Design review of a nanobody against a phage gp6-like head-tail connector protein

The nanobody covered a mostly helical surface of a phage gp6-like head-tail connector protein from Erysipelotrichales. A helix near the target's C-terminus presented aromatic, amide and basic side chains, and a glutamate from an earlier helix lay alongside.

Target sequence: MDNMAKLTILKNNLQMLNNTNDEYLDSLLEQAESLMKREGIQNDETMDYHMAQIDYAAFLFRKRANLEAPFPDHLRWELNNLLFSQKAR

Starting nanobody: EVQLVESGGRLVRTGGSLRLSCAASGRISSNYLRGWFRQAPGKEREVVAAIRLGDGRSWHADFVKGRFTISRDNAKNTVYLQMNSLKPEDTAVYYCAAVLGFGYGSGKEYWGQGTQVTVSS

All structures and binding effects described here were predicted by computation, and none was measured. Numbering runs sequentially along each chain and follows no antibody scheme.

At the start, binder residues Leu33, Phe37, Val47, Ala50 and Val99 surrounded target Phe84. CDR2 lay against target Trp77, while CDR3 reached target Glu39 and Lys87. Each variant was made from and compared with the reference, meaning the best design up to that point.

1. R34L and G35M replaced two CDR1 residues that only grazed target Phe84. Once they were introduced, the predicted interaction weakened sharply. The variant could not be placed reliably on the target, so contacts offered no explanation, and neither swap could be singled out.

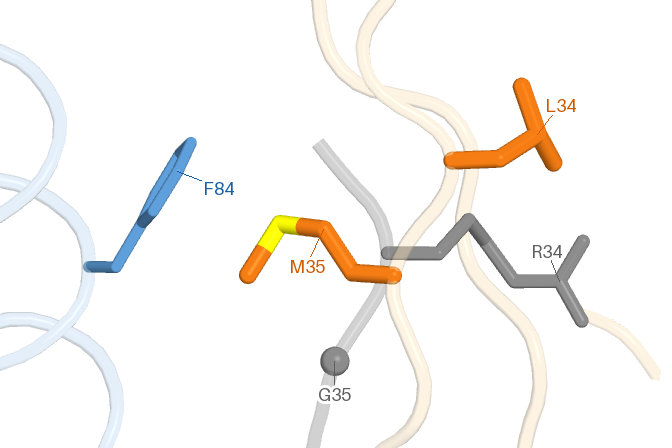
R34L and G35M beside target Phe84, with old side chains gray, new ones orange and the target blue. The close-ups each come from a single predicted structure, whose polar contacts are dashed; a bond that most other predictions lack is treated as absent in the text.

2. A50L enlarged a CDR2 residue resting against target Phe84, and G105E replaced a CDR3 glycine with a backbone hydrogen bond to target Glu39. If these swaps were made, binding would probably be severely compromised. No dependable pose emerged. Leucine may have crowded Phe84, or the new glutamate may have repelled Glu39.

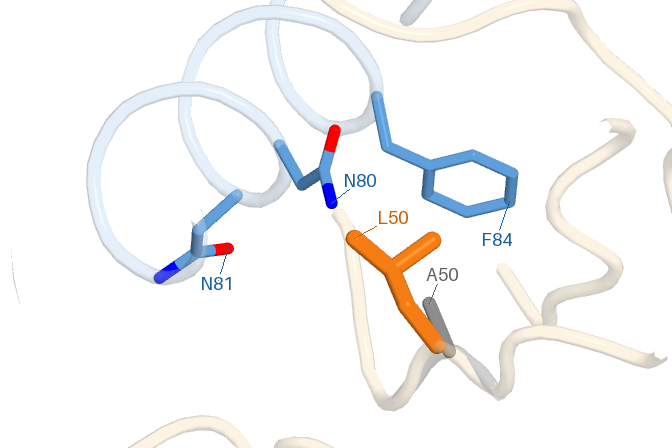
A50L laid onto the reference pose, with target Asn80, Asn81 and Phe84.

3. F102I changed the CDR3 residue that lay against target Glu39, Ile41, Tyr56 and Leu79 and made a backbone hydrogen bond to Asn80. The predicted call on F102I: far worse. The binder's placement became uncertain, suggesting that in this background the smaller, branched side chain could not stand in for the ring.

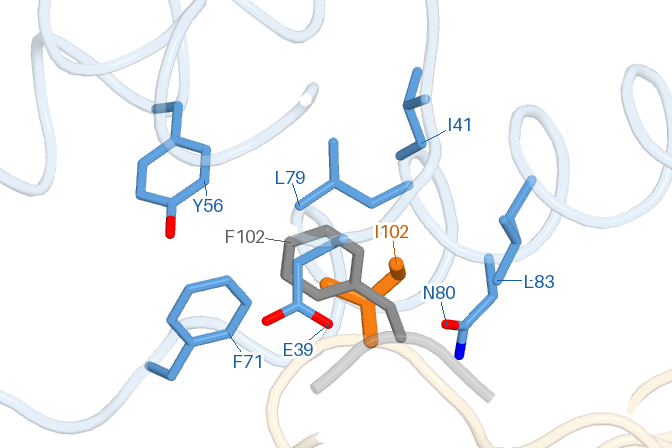
F102I among target Glu39, Ile41, Tyr56, Leu79 and Asn80.

4. R57Y replaced a CDR2 arginine that contacted target Trp77 and formed a salt bridge with Asp73, while S106G changed a CDR3 serine with no lasting contact. Set against the reference, the variant showed superior predicted binding, and both swaps were carried forward. Tyr57 kept only the Trp77 contact, and Gly106 brushed target Glu39. Aromatic packing or a more pliable loop may have outweighed the lost salt bridge.

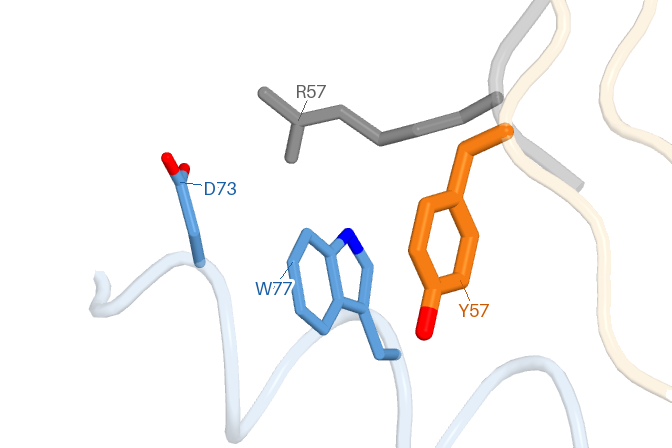
R57Y beside target Asp73 and Trp77.

5. R52D reversed a positive CDR2 charge close to target Arg76, and F102I again removed the ring beside target Glu39, Ile41, Tyr56 and Leu79. This variant bound better, by prediction, and became the reference. Asp52 lightly touched target Asn80. Ile102 kept the backbone bond to Asn80 and nestled among target Glu39, Phe71, Arg76, Leu79, Asn80 and Leu83. Hydrogen bonds also appeared from binder Asp55 to target Trp77, and from binder Arg45 to the backbone of target Lys87 and Ala88. Relieving repulsion near Arg76 may have let isoleucine settle, although the background also differed from variant 3 at binder positions 57 and 106.

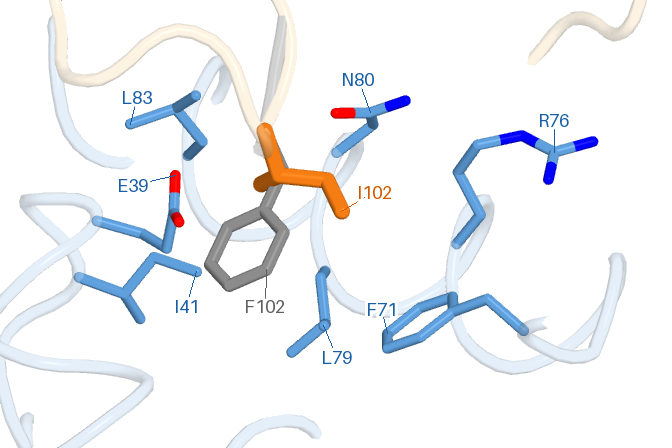
F102I among target Glu39, Phe71, Arg76, Leu79, Asn80 and Leu83.

6. L33F enlarged the CDR1 leucine lying against target Asn80 and Phe84, and D52W replaced the aspartate at the edge of Asn80. With both introduced, the modelled interaction weakened greatly. No trustworthy complex was obtained, possibly because there was too little room for two large rings near Asn80.

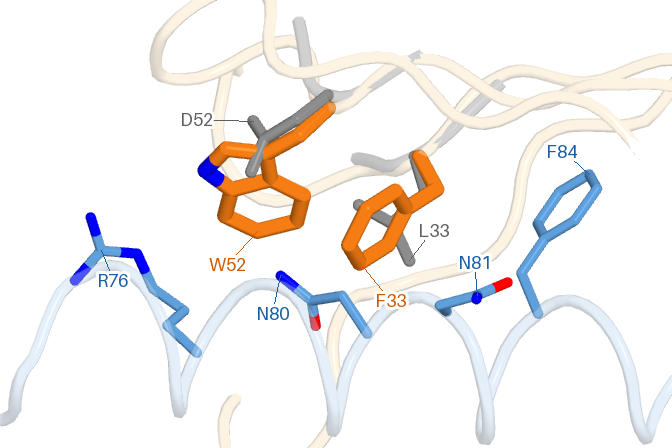
L33F and D52W laid onto the reference pose, with target Arg76, Asn80, Asn81 and Phe84.

7. In CDR3, G103E replaced a glycine whose backbone hydrogen-bonded to target Glu39, and E109R replaced the salt-bridge partner of target Lys87. Were these swaps made, binding would be expected to suffer badly. The pose was left unresolved. Each swap put a like charge near a former partner, so repulsion was plausible at either site.

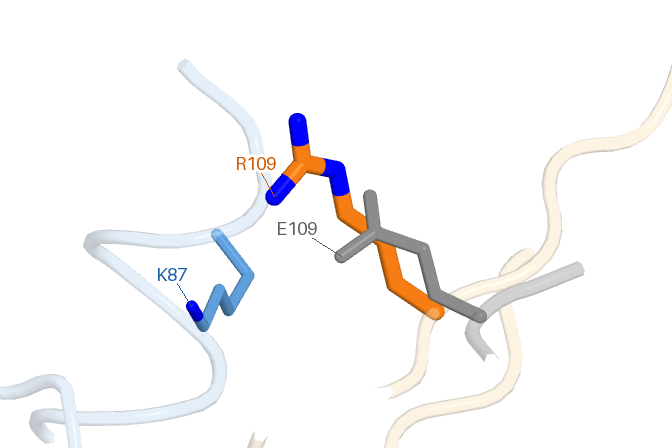
E109R beside target Lys87.

8. Y57A removed the ring that rested on target Trp77. The computed call on Y57A: worse. Ala57 scarcely reached Trp77, and binder Asp55 lost its hydrogen bond to that residue. A methyl group was probably too small to cover the broad indole ring.

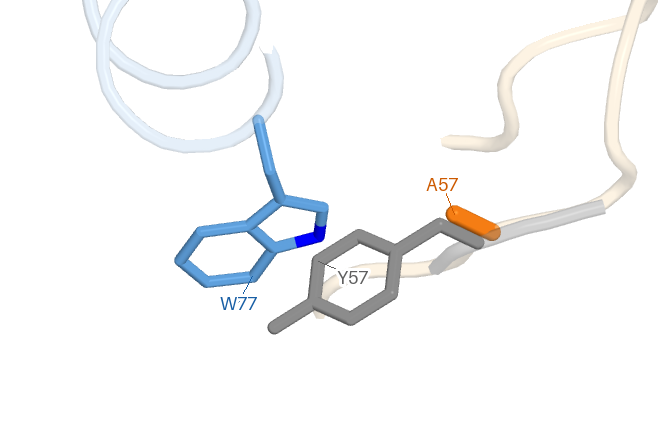
Y57A beside target Trp77.

9. L33H replaced the leucine against target Asn80 and Phe84, and G103Y replaced the glycine bonded to target Glu39. Compared with the reference, the variant's predicted binding was far inferior. It had no reliable placement. Polar histidine may have suited the hydrophobic surroundings of Phe84 poorly, or tyrosine may have distorted CDR3.

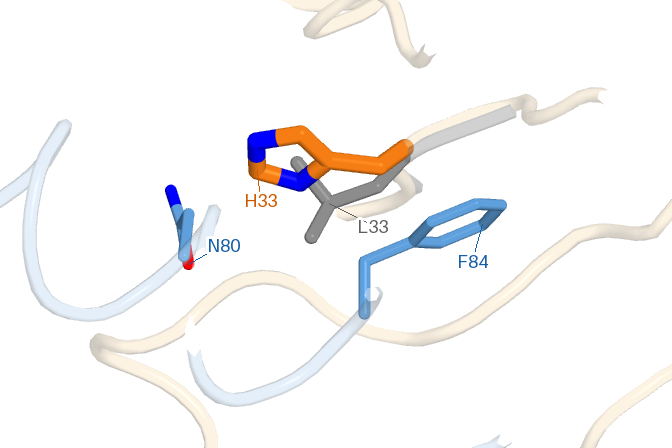
L33H laid onto the reference pose, with target Asn80 and Phe84.

10. Y57R restored arginine where tyrosine met target Trp77, and Y104H changed a CDR3 residue that skimmed target Glu39. The variant was predicted to bind about equally, and the reference stayed. Arg57 still lay against Trp77, while His104 had no stable partner. Binder Asp55 lost its bond to Trp77, and binder Trp59 its packing against target Asn80. Arginine's long side chain apparently could substitute for the ring, and the Asp55 bond seemed dispensable here.

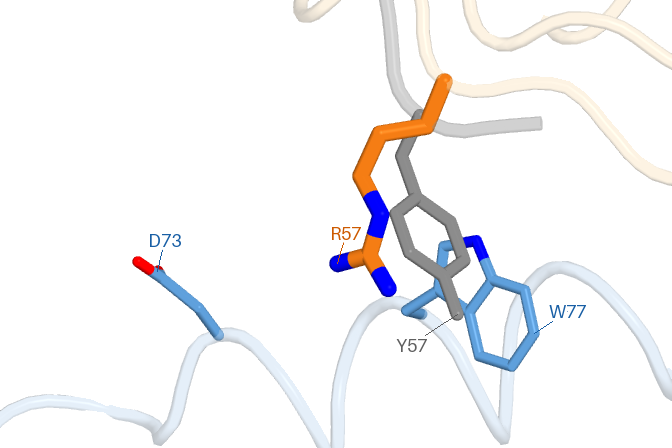
Y57R beside target Asp73 and Trp77.

11. W59T shrank the CDR2 tryptophan that spanned target Trp77, Asn80 and Asn81 and hydrogen-bonded to the Trp77 backbone. V99F enlarged the CDR3 valine against target Leu83, Phe84 and Lys87. Once both were introduced, the predicted interaction weakened drastically. No credible pose remained. Threonine may have left a gap, or phenylalanine may have overfilled a snug site.

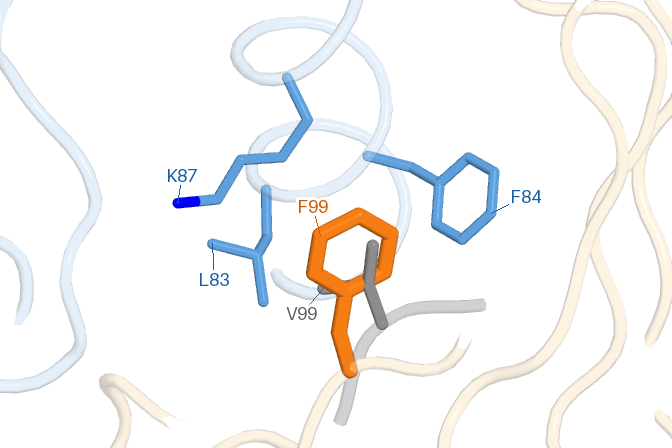
V99F beside target Leu83, Phe84 and Lys87.

12. G105L replaced a glycine that by now only brushed target Glu39. If this swap were made, binding would be expected to fall steeply. Leu105 found no steady partner, binder Arg45 lost both bonds to the target backbone, and binder Ile102 traded target Phe71 for Ile41. These remote changes suggested that glycine had supported the shape of the loop.

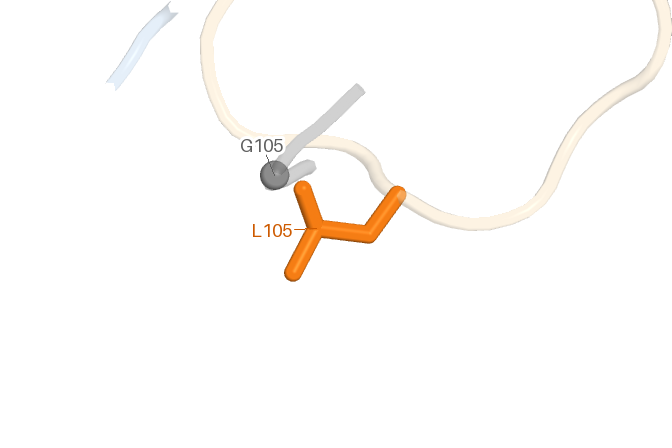
G105L, with no target residue close enough to be drawn.

13. R34M changed the CDR1 arginine in marginal contact with target Phe84. The predicted call on R34M: better, making this variant the reference. Met34 remained just as peripheral. Binder Gly107 gained a backbone hydrogen bond to target Lys87, while binder Arg45 lost its bond to that residue. Direct contacts did not explain the gain, which may have come from packing within the nanobody.

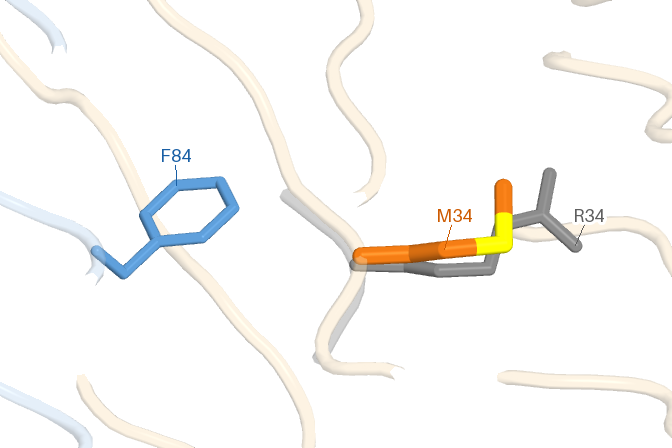
R34M beside target Phe84.

14. D55Y replaced the CDR2 aspartate hydrogen-bonded to target Trp77, and L100W enlarged a CDR3 leucine that grazed target Leu83. Against the reference, computed binding proved far inferior. Tyr55 leaned on target Arg76 instead, Trp100 still hardly reached Leu83, and binder Gly107 lost its bond to target Lys87. The added bulk may have disturbed either loop while gaining little contact.

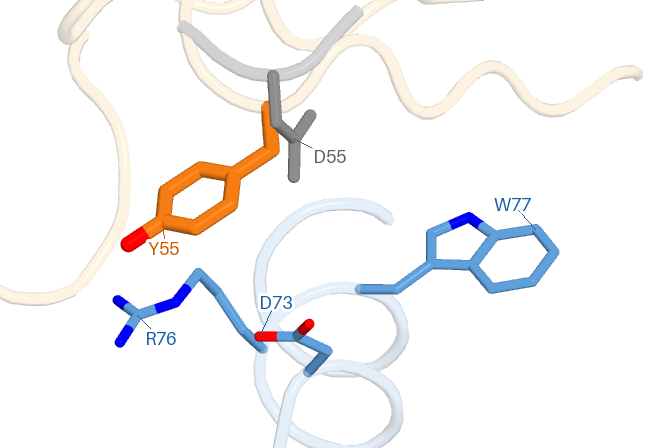
D55Y beside target Asp73, Arg76 and Trp77.

15. Y57E replaced the ring on target Trp77, and I102F restored phenylalanine where isoleucine met target Glu39, Phe71, Arg76, Leu79 and Asn80. The variant bound worse, according to the prediction. Glu57 made little contact with Trp77, and binder Asp55 lost its bond there. Phe102 resumed its original contacts. Uncovering Trp77, as in variant 8, could have accounted for the decline, but the two swaps were not separated.

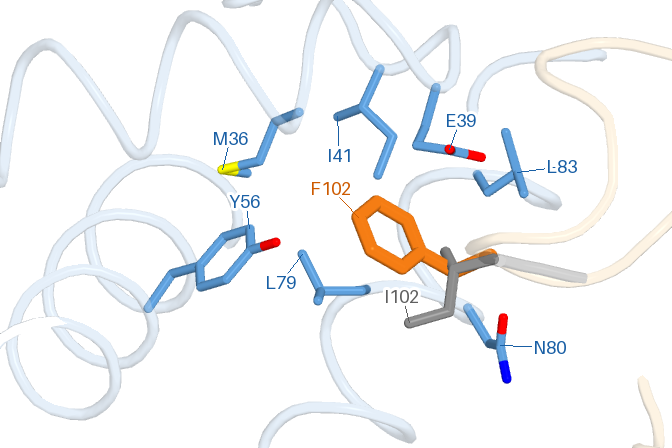
I102F among target Glu39, Ile41, Tyr56, Leu79 and Asn80.

16. W59N replaced the tryptophan that lay across target Asn80 and Asn81 and now hydrogen-bonded to the latter. I102A trimmed the isoleucine seated among target Glu39, Phe71, Arg76, Leu79 and Asn80. With these introduced, the modelled interaction weakened severely. Asn59 just reached Asn81, and Ala102 kept only Leu79 and the backbone bond to Asn80. A new hydrogen bond from binder Asp52 to Asn80 apparently could not repay the lost packing.

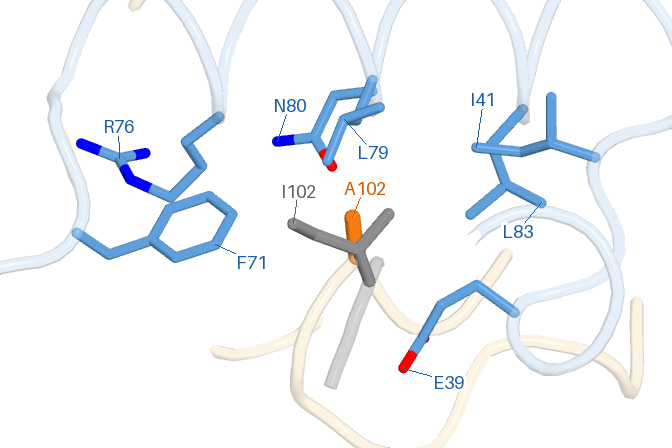
I102A among target Glu39, Phe71, Arg76, Leu79 and Asn80.

17. W59L replaced the same tryptophan on target Asn80 and Asn81, and G101N changed a CDR3 glycine that skimmed target Asn80 and Leu83. Were both made, binding would be expected to deteriorate greatly. Leu59 touched only Asn81, without the hydrogen bond, while Asn101 bonded to Asn80. Losing the indole or the glycine's flexibility probably cost more than that bond supplied.

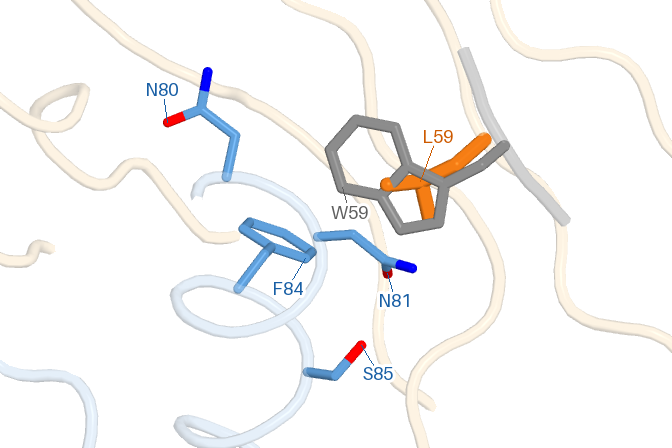
W59L beside target Asn80, Asn81, Phe84 and Ser85.

18. I102L moved the branch point of the side chain among target Glu39, Phe71, Arg76, Leu79 and Asn80, and G103M replaced the glycine bonded to Glu39. The predicted call on the pair: worse. Leu102 kept its backbone bond to Asn80 but packed against only Glu39 and Leu79. Met103 reached Phe71 and gave up the Glu39 bond. Either loss may have contributed.

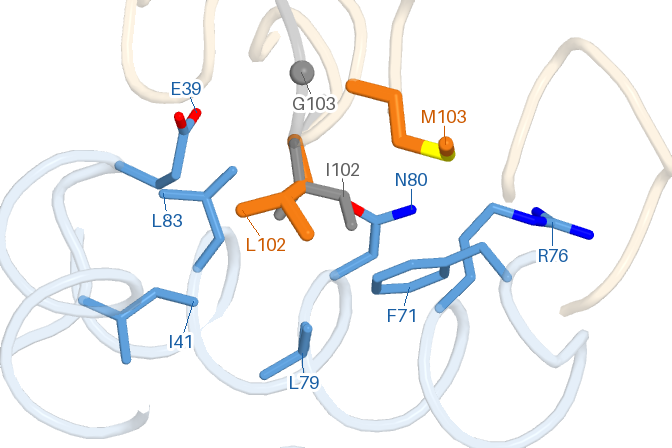
I102L and G103M among target Glu39, Phe71, Arg76, Leu79 and Asn80.

The best design was variant 13, carrying R34M, R52D, R57Y, F102I and S106G. It was predicted to bind far better than the start, with a confidently modelled interface.

Final nanobody: EVQLVESGGRLVRTGGSLRLSCAASGRISSNYLMGWFRQAPGKEREVVAAIDLGDGYSWHADFVKGRFTISRDNAKNTVYLQMNSLKPEDTAVYYCAAVLGIGYGGGKEYWGQGTQVTVSS

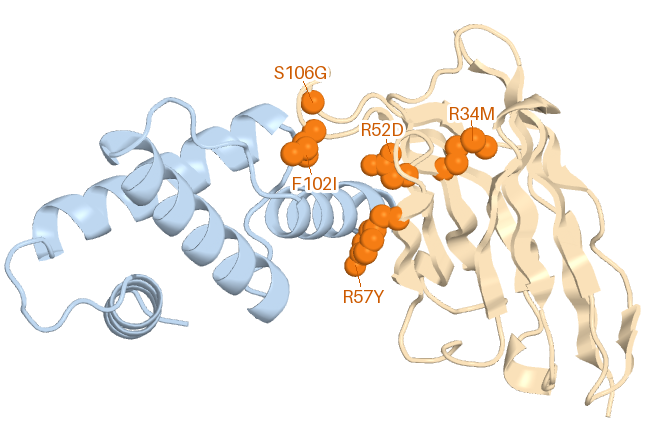
The final complex, target pale blue and binder pale orange, with side chains that differ from the start as orange spheres.

The predictions favored a hydrophobic cradle for target Phe84, built from binder Leu33, Phe37, Val47, Ala50, Ala97 and Val99. In CDR2 they favored Trp59 across target Asn80 and Asn81, and a side chain at 57 large enough to cover target Trp77, as tyrosine or arginine did. Target Lys87 was held by binder Glu109, Trp111 and the backbone of Gly107. Isoleucine suited binder position 102 in the company of Asp52, Tyr57 and Gly106, though not alone, and methionine was preferred to arginine at binder position 34.

The predictions also favored keeping glycine at binder position 105 and, less certainly, at 101 and 103. They argued against enlarging the cradle residues, shrinking binder residues 59 or 102, and placing like charges beside target Glu39, Arg76 or Lys87. Most of these cautions rested on paired swaps, so the share of each position remained an inference.